# Mutating a nanobody against an Escherichia universal stress protein

The target is a universal stress protein from Escherichia: MTYKNILVAVSNNDEDNTLLKKAYEMAKNFNAGLTAIHIDEGLSHLYPGVYSHFSEEMFDGLKNASDRRLVDRLKDFKNIRLRIEQGTIPETLLSLVQEEGFDLLICGHHHTFINRLMPAYRGLINKSAADLLIIPLSDE

The starting nanobody, numbered sequentially like the target: EVQLVESGGGLVQAGGSLRLSCVASGITIGNSILAWYRQPPGNERDWVATIYNSIPVYADSVKGRFTVSRDNAKNTLYLQMNSLEPEDTATYYCWDNTNNIWGQGTLVTVSS

The predicted pose of the binder on its target:
Amino acid sequence: MTYKNILVAVSNNDEDNTLLKKAYEMAKNFNAGLTAIHIDEGLSHLYPGVYSHFSEEMFDGLKNASDRRLVDRLKDFKNIRLRIEQGTIPETLLSLVQEEGFDLLICGHHHTFINRLMPAYRGLINKSAADLLIIPLSDE
Amino acid sequence: EVQLVESGGGLVQAGGSLRLSCVASGITIGNSILAWYRQPPGNERDWVATIYNSIPVYADSVKGRFTVSRDNAKNTLYLQMNSLEPEDTATYYCWDNTNNIWGQGTLVTVSS
């Protein structure tokens, strides 16, 4: 068995370090391409009812700081591609896996993330060309 | 019932410090977008600071002086206010974006 095109879903927090290290070693061992994806679902839900200049300033500040932190986290991993996407986590991930030729999807063991991903993945399991690897992460 | 309760306000002299707390009940504040706002006397409410996914952002007027943080174990949002100026006098509110819920506010008065 070999992998050629690996997608790792990251949450833009410190738990990503363990996930990225494992994904990077797997990509190296298989001589595979590695893409990290972050789906910034929270920022797309920022409440539009705030009337002040604040909503634009707050959103731009959060977006810029979030992107910079993720770029900085990836700088020590050679030949890793970064994708930052908007949308819902299960649908966006599974669409990319199917349409862009990823053969492995690596996800962390975040309770909320898995509960949202698994129902959508169950409906696609017989249509998916990609394996799913769930890595246990410390919640503490 | 989702509820946010602010505390820690009071009277302080210019140059002083205060720490505000916002305790959440009925929700887990986890990765919610949480913010501090303030309403100066006779003025409209202004944004102060927000924390999301452990990323803090600040209005220009408070950068370098205020620090927003949260303690998920205590389900509490904090605002550390240093180098306070009379212009910081306001009622401070916490806000949770997910539920669109505000706290009752806590008054901060900075005397010259």

All structures and outcomes here are computed, with each mutation judged by comparing predicted interfaces rather than by measurement.

## N to T at position 53

What does threonine do at this binder CDR2 site?

The variant scores below the starting design, which remains the template, the best design so far. Neither docks reliably in the model.

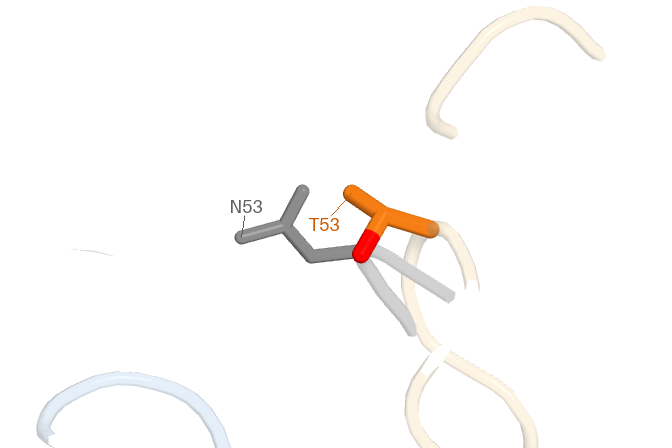
N to T at position 53, old binder overlaid on the new pose, with the old side chain gray, the new orange, and no target residues (otherwise blue) close enough to draw. Only one of the repeated predictions is pictured each time, with dashes for its possible hydrogen bonds; a bond that most other predictions lack is treated as absent in the text.

## N to Q at position 53

What about a longer amide?

Glutamine is predicted to diminish binding. The pose stays uncertain, so contacts cannot explain why.

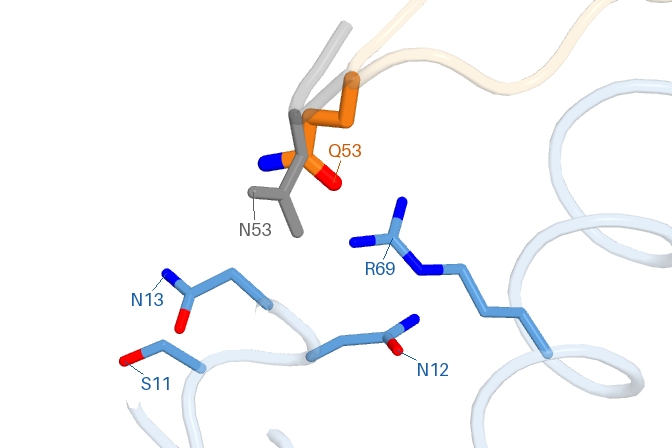
N to Q at position 53, with target S11, N12, N13 and R69.

## Y to N at position 52, V to W at position 57

What if CDR2 loses one aromatic and gains another?

This variant is less likely to bind, by the model. Without a dependable pose, the mutations' roles are unclear.

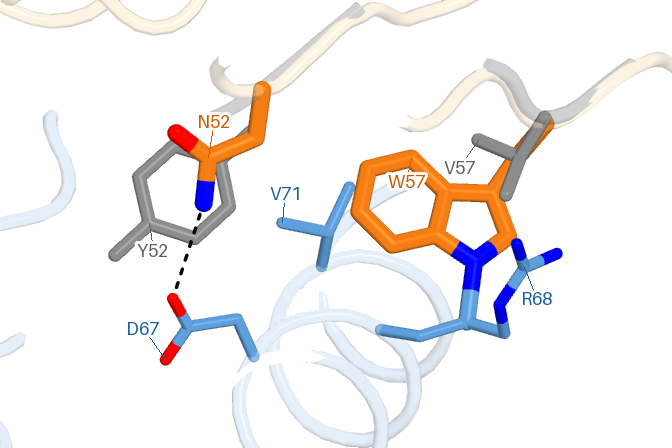
Both mutations, old binder overlaid on the new pose, with target D67, R68 and V71.

## I to Y at position 55, A to V at position 59

How do two larger CDR2 side chains fare?

Together they score below the template. Placement remains too uncertain to attribute this to either.

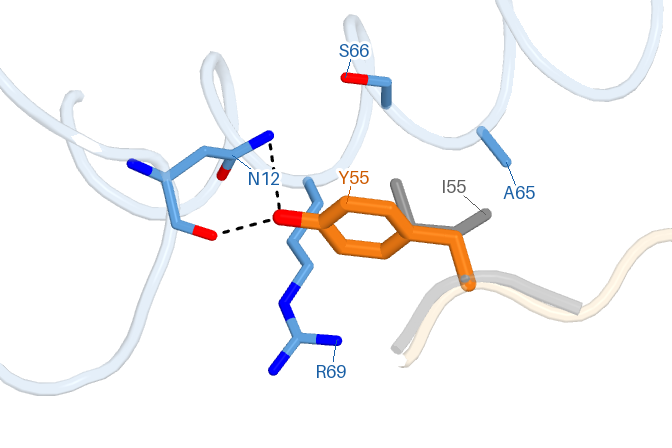
I to Y at position 55, with target N12, A65, S66 and R69.

## V to K at position 57

Does a positive charge suit this CDR2 site?

Lysine is predicted to diminish binding. It replaces a compact hydrophobic group, but no trustworthy contacts show why that matters.

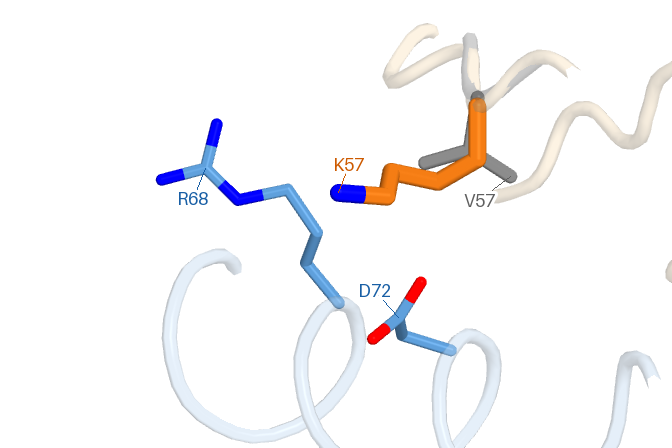
V to K at position 57, old binder overlaid on the new pose, with target R68 and D72.

## N to V at position 53

What happens when this side chain becomes nonpolar?

The variant scores below the template. Valine cannot hydrogen bond through its side chain, though the unresolved docking leaves the cause open.

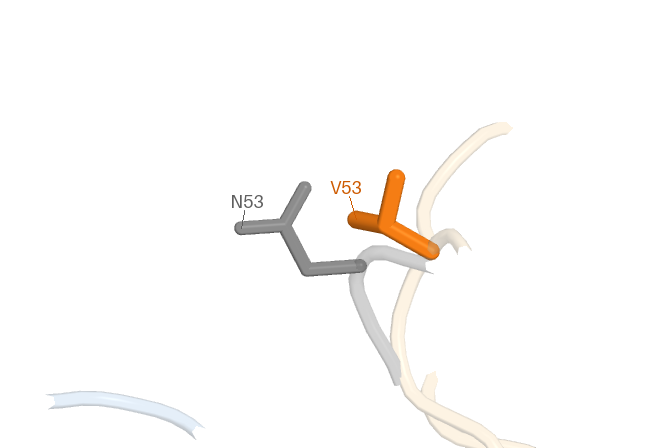
N to V at position 53, old binder overlaid on the new pose, with no target residue close enough to draw.

## N to D at position 53, N to K at position 97

How about an acid in CDR2 and a base in CDR3?

By the model, this pair is less likely to bind. Neither charge has an identifiable partner, as the pose is still unreliable.

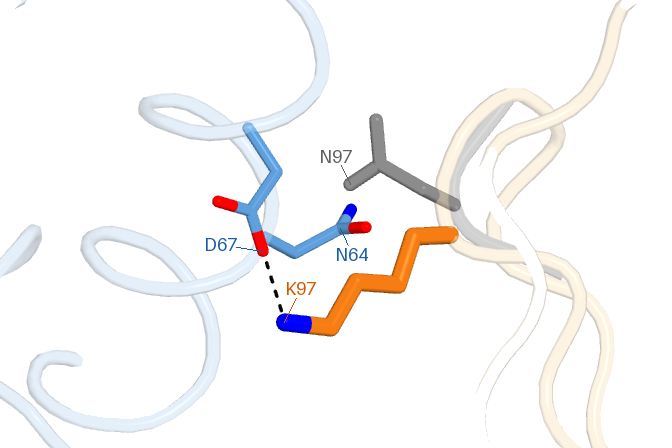
N to K at position 97, old binder overlaid on the new pose, with target N64 and D67.

## Y to F at position 52

What does removing this CDR2 hydroxyl do?

Phenylalanine scores below the template. It keeps the ring and gives up hydrogen bonding, but no credible pose ties that to the result.

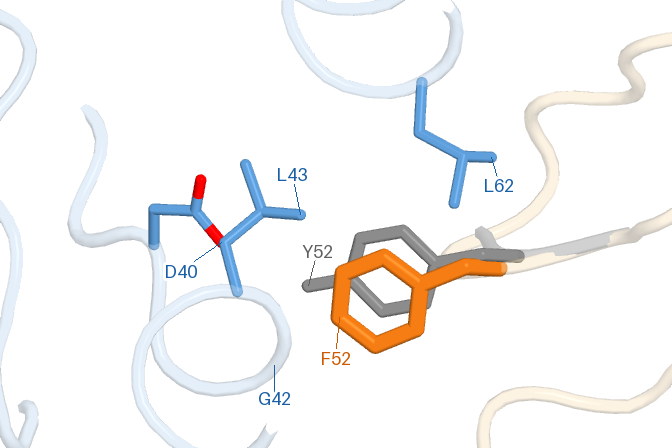
Y to F at position 52, with target D40, G42, L43 and L62.

## I to V at position 33

What follows from trimming a CDR1 side chain?

The variant scores about level with the template. Binder V33 rests against target L46, where the starting design has no reliable contacts, yet this brings no clear advantage and the template stays.

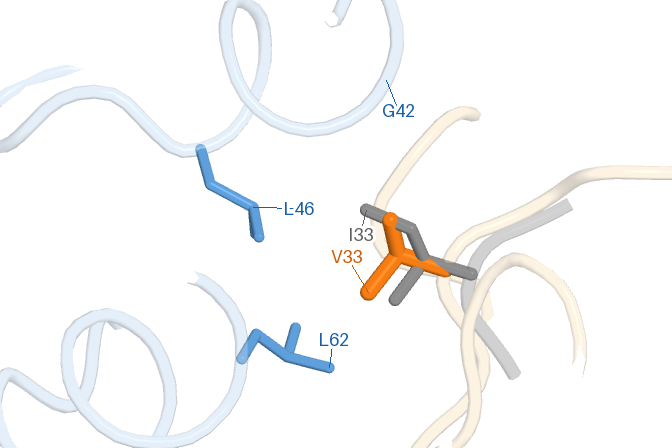
I to V at position 33, with target G42, L46 and L62.

## I to L at position 29, N to V at position 97

How does a CDR1 isomer swap combine with a nonpolar CDR3 residue?

The pair is predicted to boost binding and becomes the template. A defined pose emerges, with binder V97 against target V50, while binder L29 makes no consistent contact. Replacing an amide with a hydrophobic group plausibly suits that nonpolar neighbor, though neither mutation is tested alone.

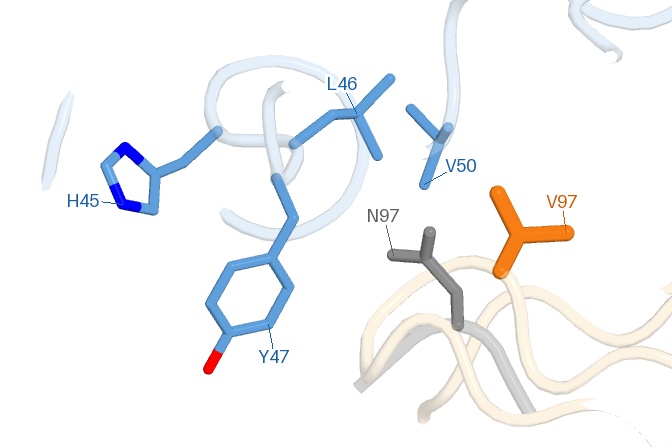
N to V at position 97, with target H45, L46, Y47 and V50.

## V to L at position 57

What does one extra carbon do here?

The variant is far less likely to bind, by the model. The template's V57 lies against G61 and L62 on a target helix, and with leucine the docking becomes uncertain. Glycine lets neighbors approach the helix backbone closely, so the site may require a short side chain. That would also fit the earlier lysine and tryptophan variants.

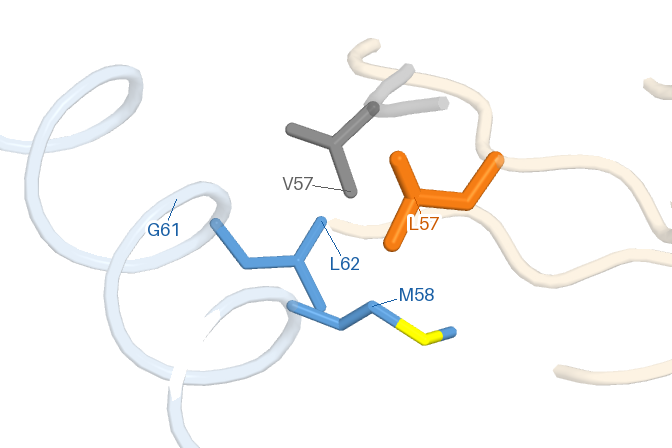
V to L at position 57, with target M58, G61 and L62.

## N to E at position 53, T to H at position 98

What about glutamate in CDR2 with histidine in CDR3?

This variant scores below the template and has no dependable pose. In the template, binder N53 hydrogen bonds to the target's N12 backbone and, through its own backbone, to target R69, while binder T98 only grazes target Y47. Glutamate cannot donate a hydrogen bond as asparagine does, and nearby target D40 may repel it, but histidine could also contribute.

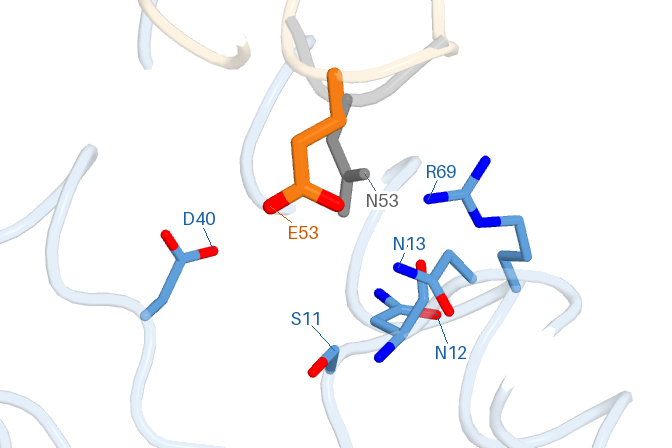
N to E at position 53, overlaid on the template's pose, with target S11, N12, N13, D40 and R69.

## T to V at position 50

What if a methyl replaces this CDR2 hydroxyl?

Valine is predicted to boost binding and is carried forward. Like threonine, it sits against target M58 and L62, and it probably matches these greasy side chains better while keeping the same shape.

Contacts also shift elsewhere. Binder I33, Y37 and R45 now meet target L46, M58 and H53, respectively. Binder W95 and V97 leave target V50, and binder N100 leaves target Y47.

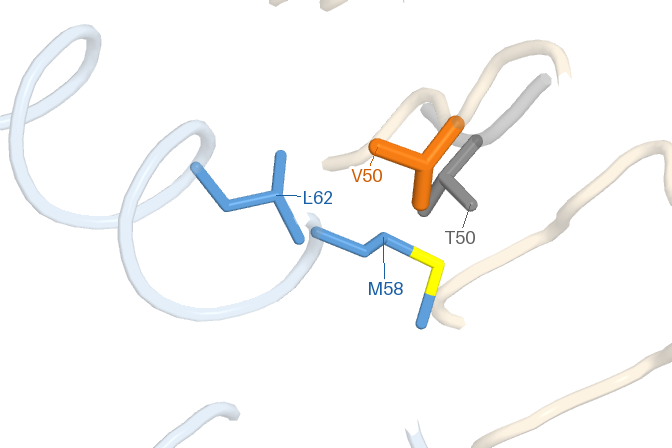
T to V at position 50, with target M58 and L62.

## S to G at position 54

How does CDR2 respond to losing a side chain?

The variant scores above the template and replaces it. Serine and glycine both only brush target R69, but neighboring binder I55 gains contact with target L62. Glycine's backbone freedom may let the loop settle against the helix.

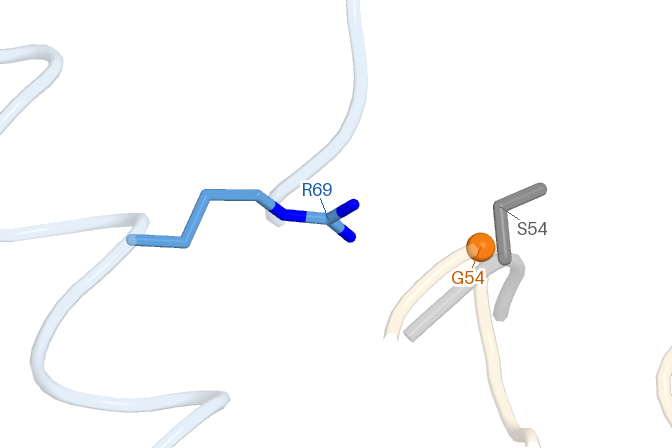
S to G at position 54, with target R69.

## V to L at position 50, G to E at position 54

What happens when both of these CDR2 residues grow?

The model predicts greatly diminished binding. Binder V50's packing against target M58 and L62 and binder G54's light touch on target R69 give way to an uncertain pose. Leucine may crowd the helix, or glutamate may restrict the loop, and the pair cannot distinguish these possibilities.

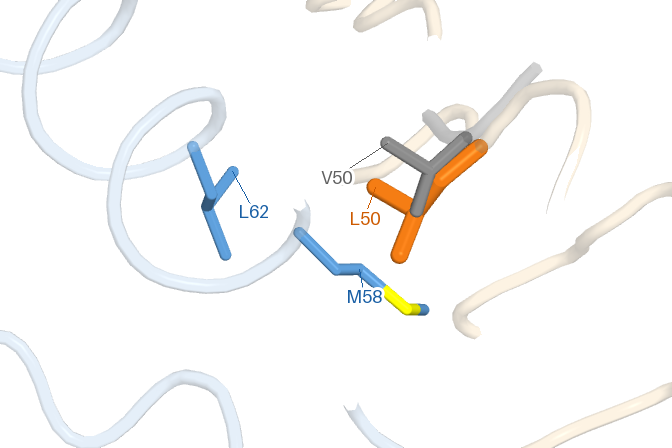
V to L at position 50, with target M58 and L62.

## N to R at position 53, P to E at position 56

How do opposite charges within CDR2 fare?

This variant is more likely to bind, by the model, and both mutations are kept. The template's N53 hydrogen bonds to the backbone of target S11 and N12. Arginine keeps the S11 bond, drops the N12 bond and adds a salt bridge to target D40, while its own backbone still bonds to target R69. Binder Y52 also gains packing against D40, and binder Y37 gains a hydrogen bond to the target's S55 backbone.

Neither proline nor glutamate at binder position 56 contacts the target consistently. The salt bridge is an appealing explanation, but removing proline could also reshape the loop.

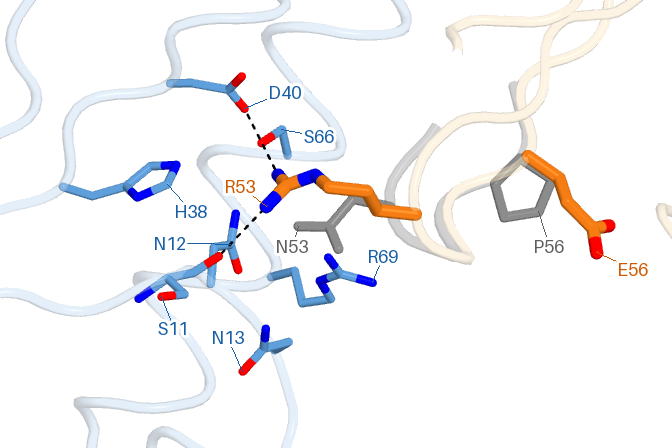
Both mutations, with target S11, N12, N13, H38, D40, S66 and R69.

## The resulting nanobody

This last variant is the best overall, scoring far above the start with a confidently predicted interface. It carries L29, V50, R53, G54, E56 and V97: EVQLVESGGGLVQAGGSLRLSCVASGITLGNSILAWYRQPPGNERDWVAVIYRGIEVYADSVKGRFTVSRDNAKNTLYLQMNSLEPEDTATYYCWDVTNNIWGQGTLVTVSS

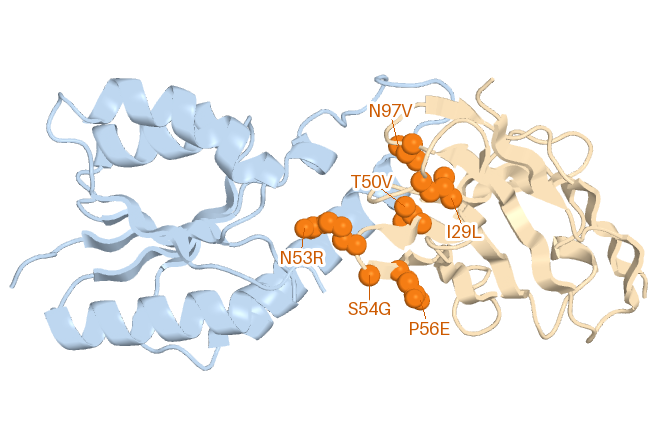
The final complex, target pale blue and binder pale orange, with side chains that differ from the start as orange spheres.

## What does this target want from a binder?

The predictions favor hydrophobic side chains along the target helix spanning E57 to R69. Binder V50 covers M58 and L62, binder V57 meets G61 and L62, and binder I55 lies across L62, A65, S66 and R69.

Around target D40, they favor hydrogen bond donors and positive charge. Binder R53 supplies the salt bridge, and binder Y52 hydrogen bonds to D40 while touching target L43 and L62. Glycine is preferred to serine at binder position 54.

The target loop from L46 to S55 takes largely aromatic and nonpolar partners. In CDR3, V97 meets target L46, W95 meets Y51 and F54, and N100 meets Y51. Framework Y37, R45 and W102 gather around target H53, while framework W47 rests on target S55, E57 and M58. Binder D60 remains near the like-charged target E57, a possible liability left untested.

The predictions argue against enlarging binder V57 or removing binder Y52's hydroxyl. With less certainty, since these come only in pairs, they also disfavor acids at binder position 53 and larger residues at binder positions 50 and 54.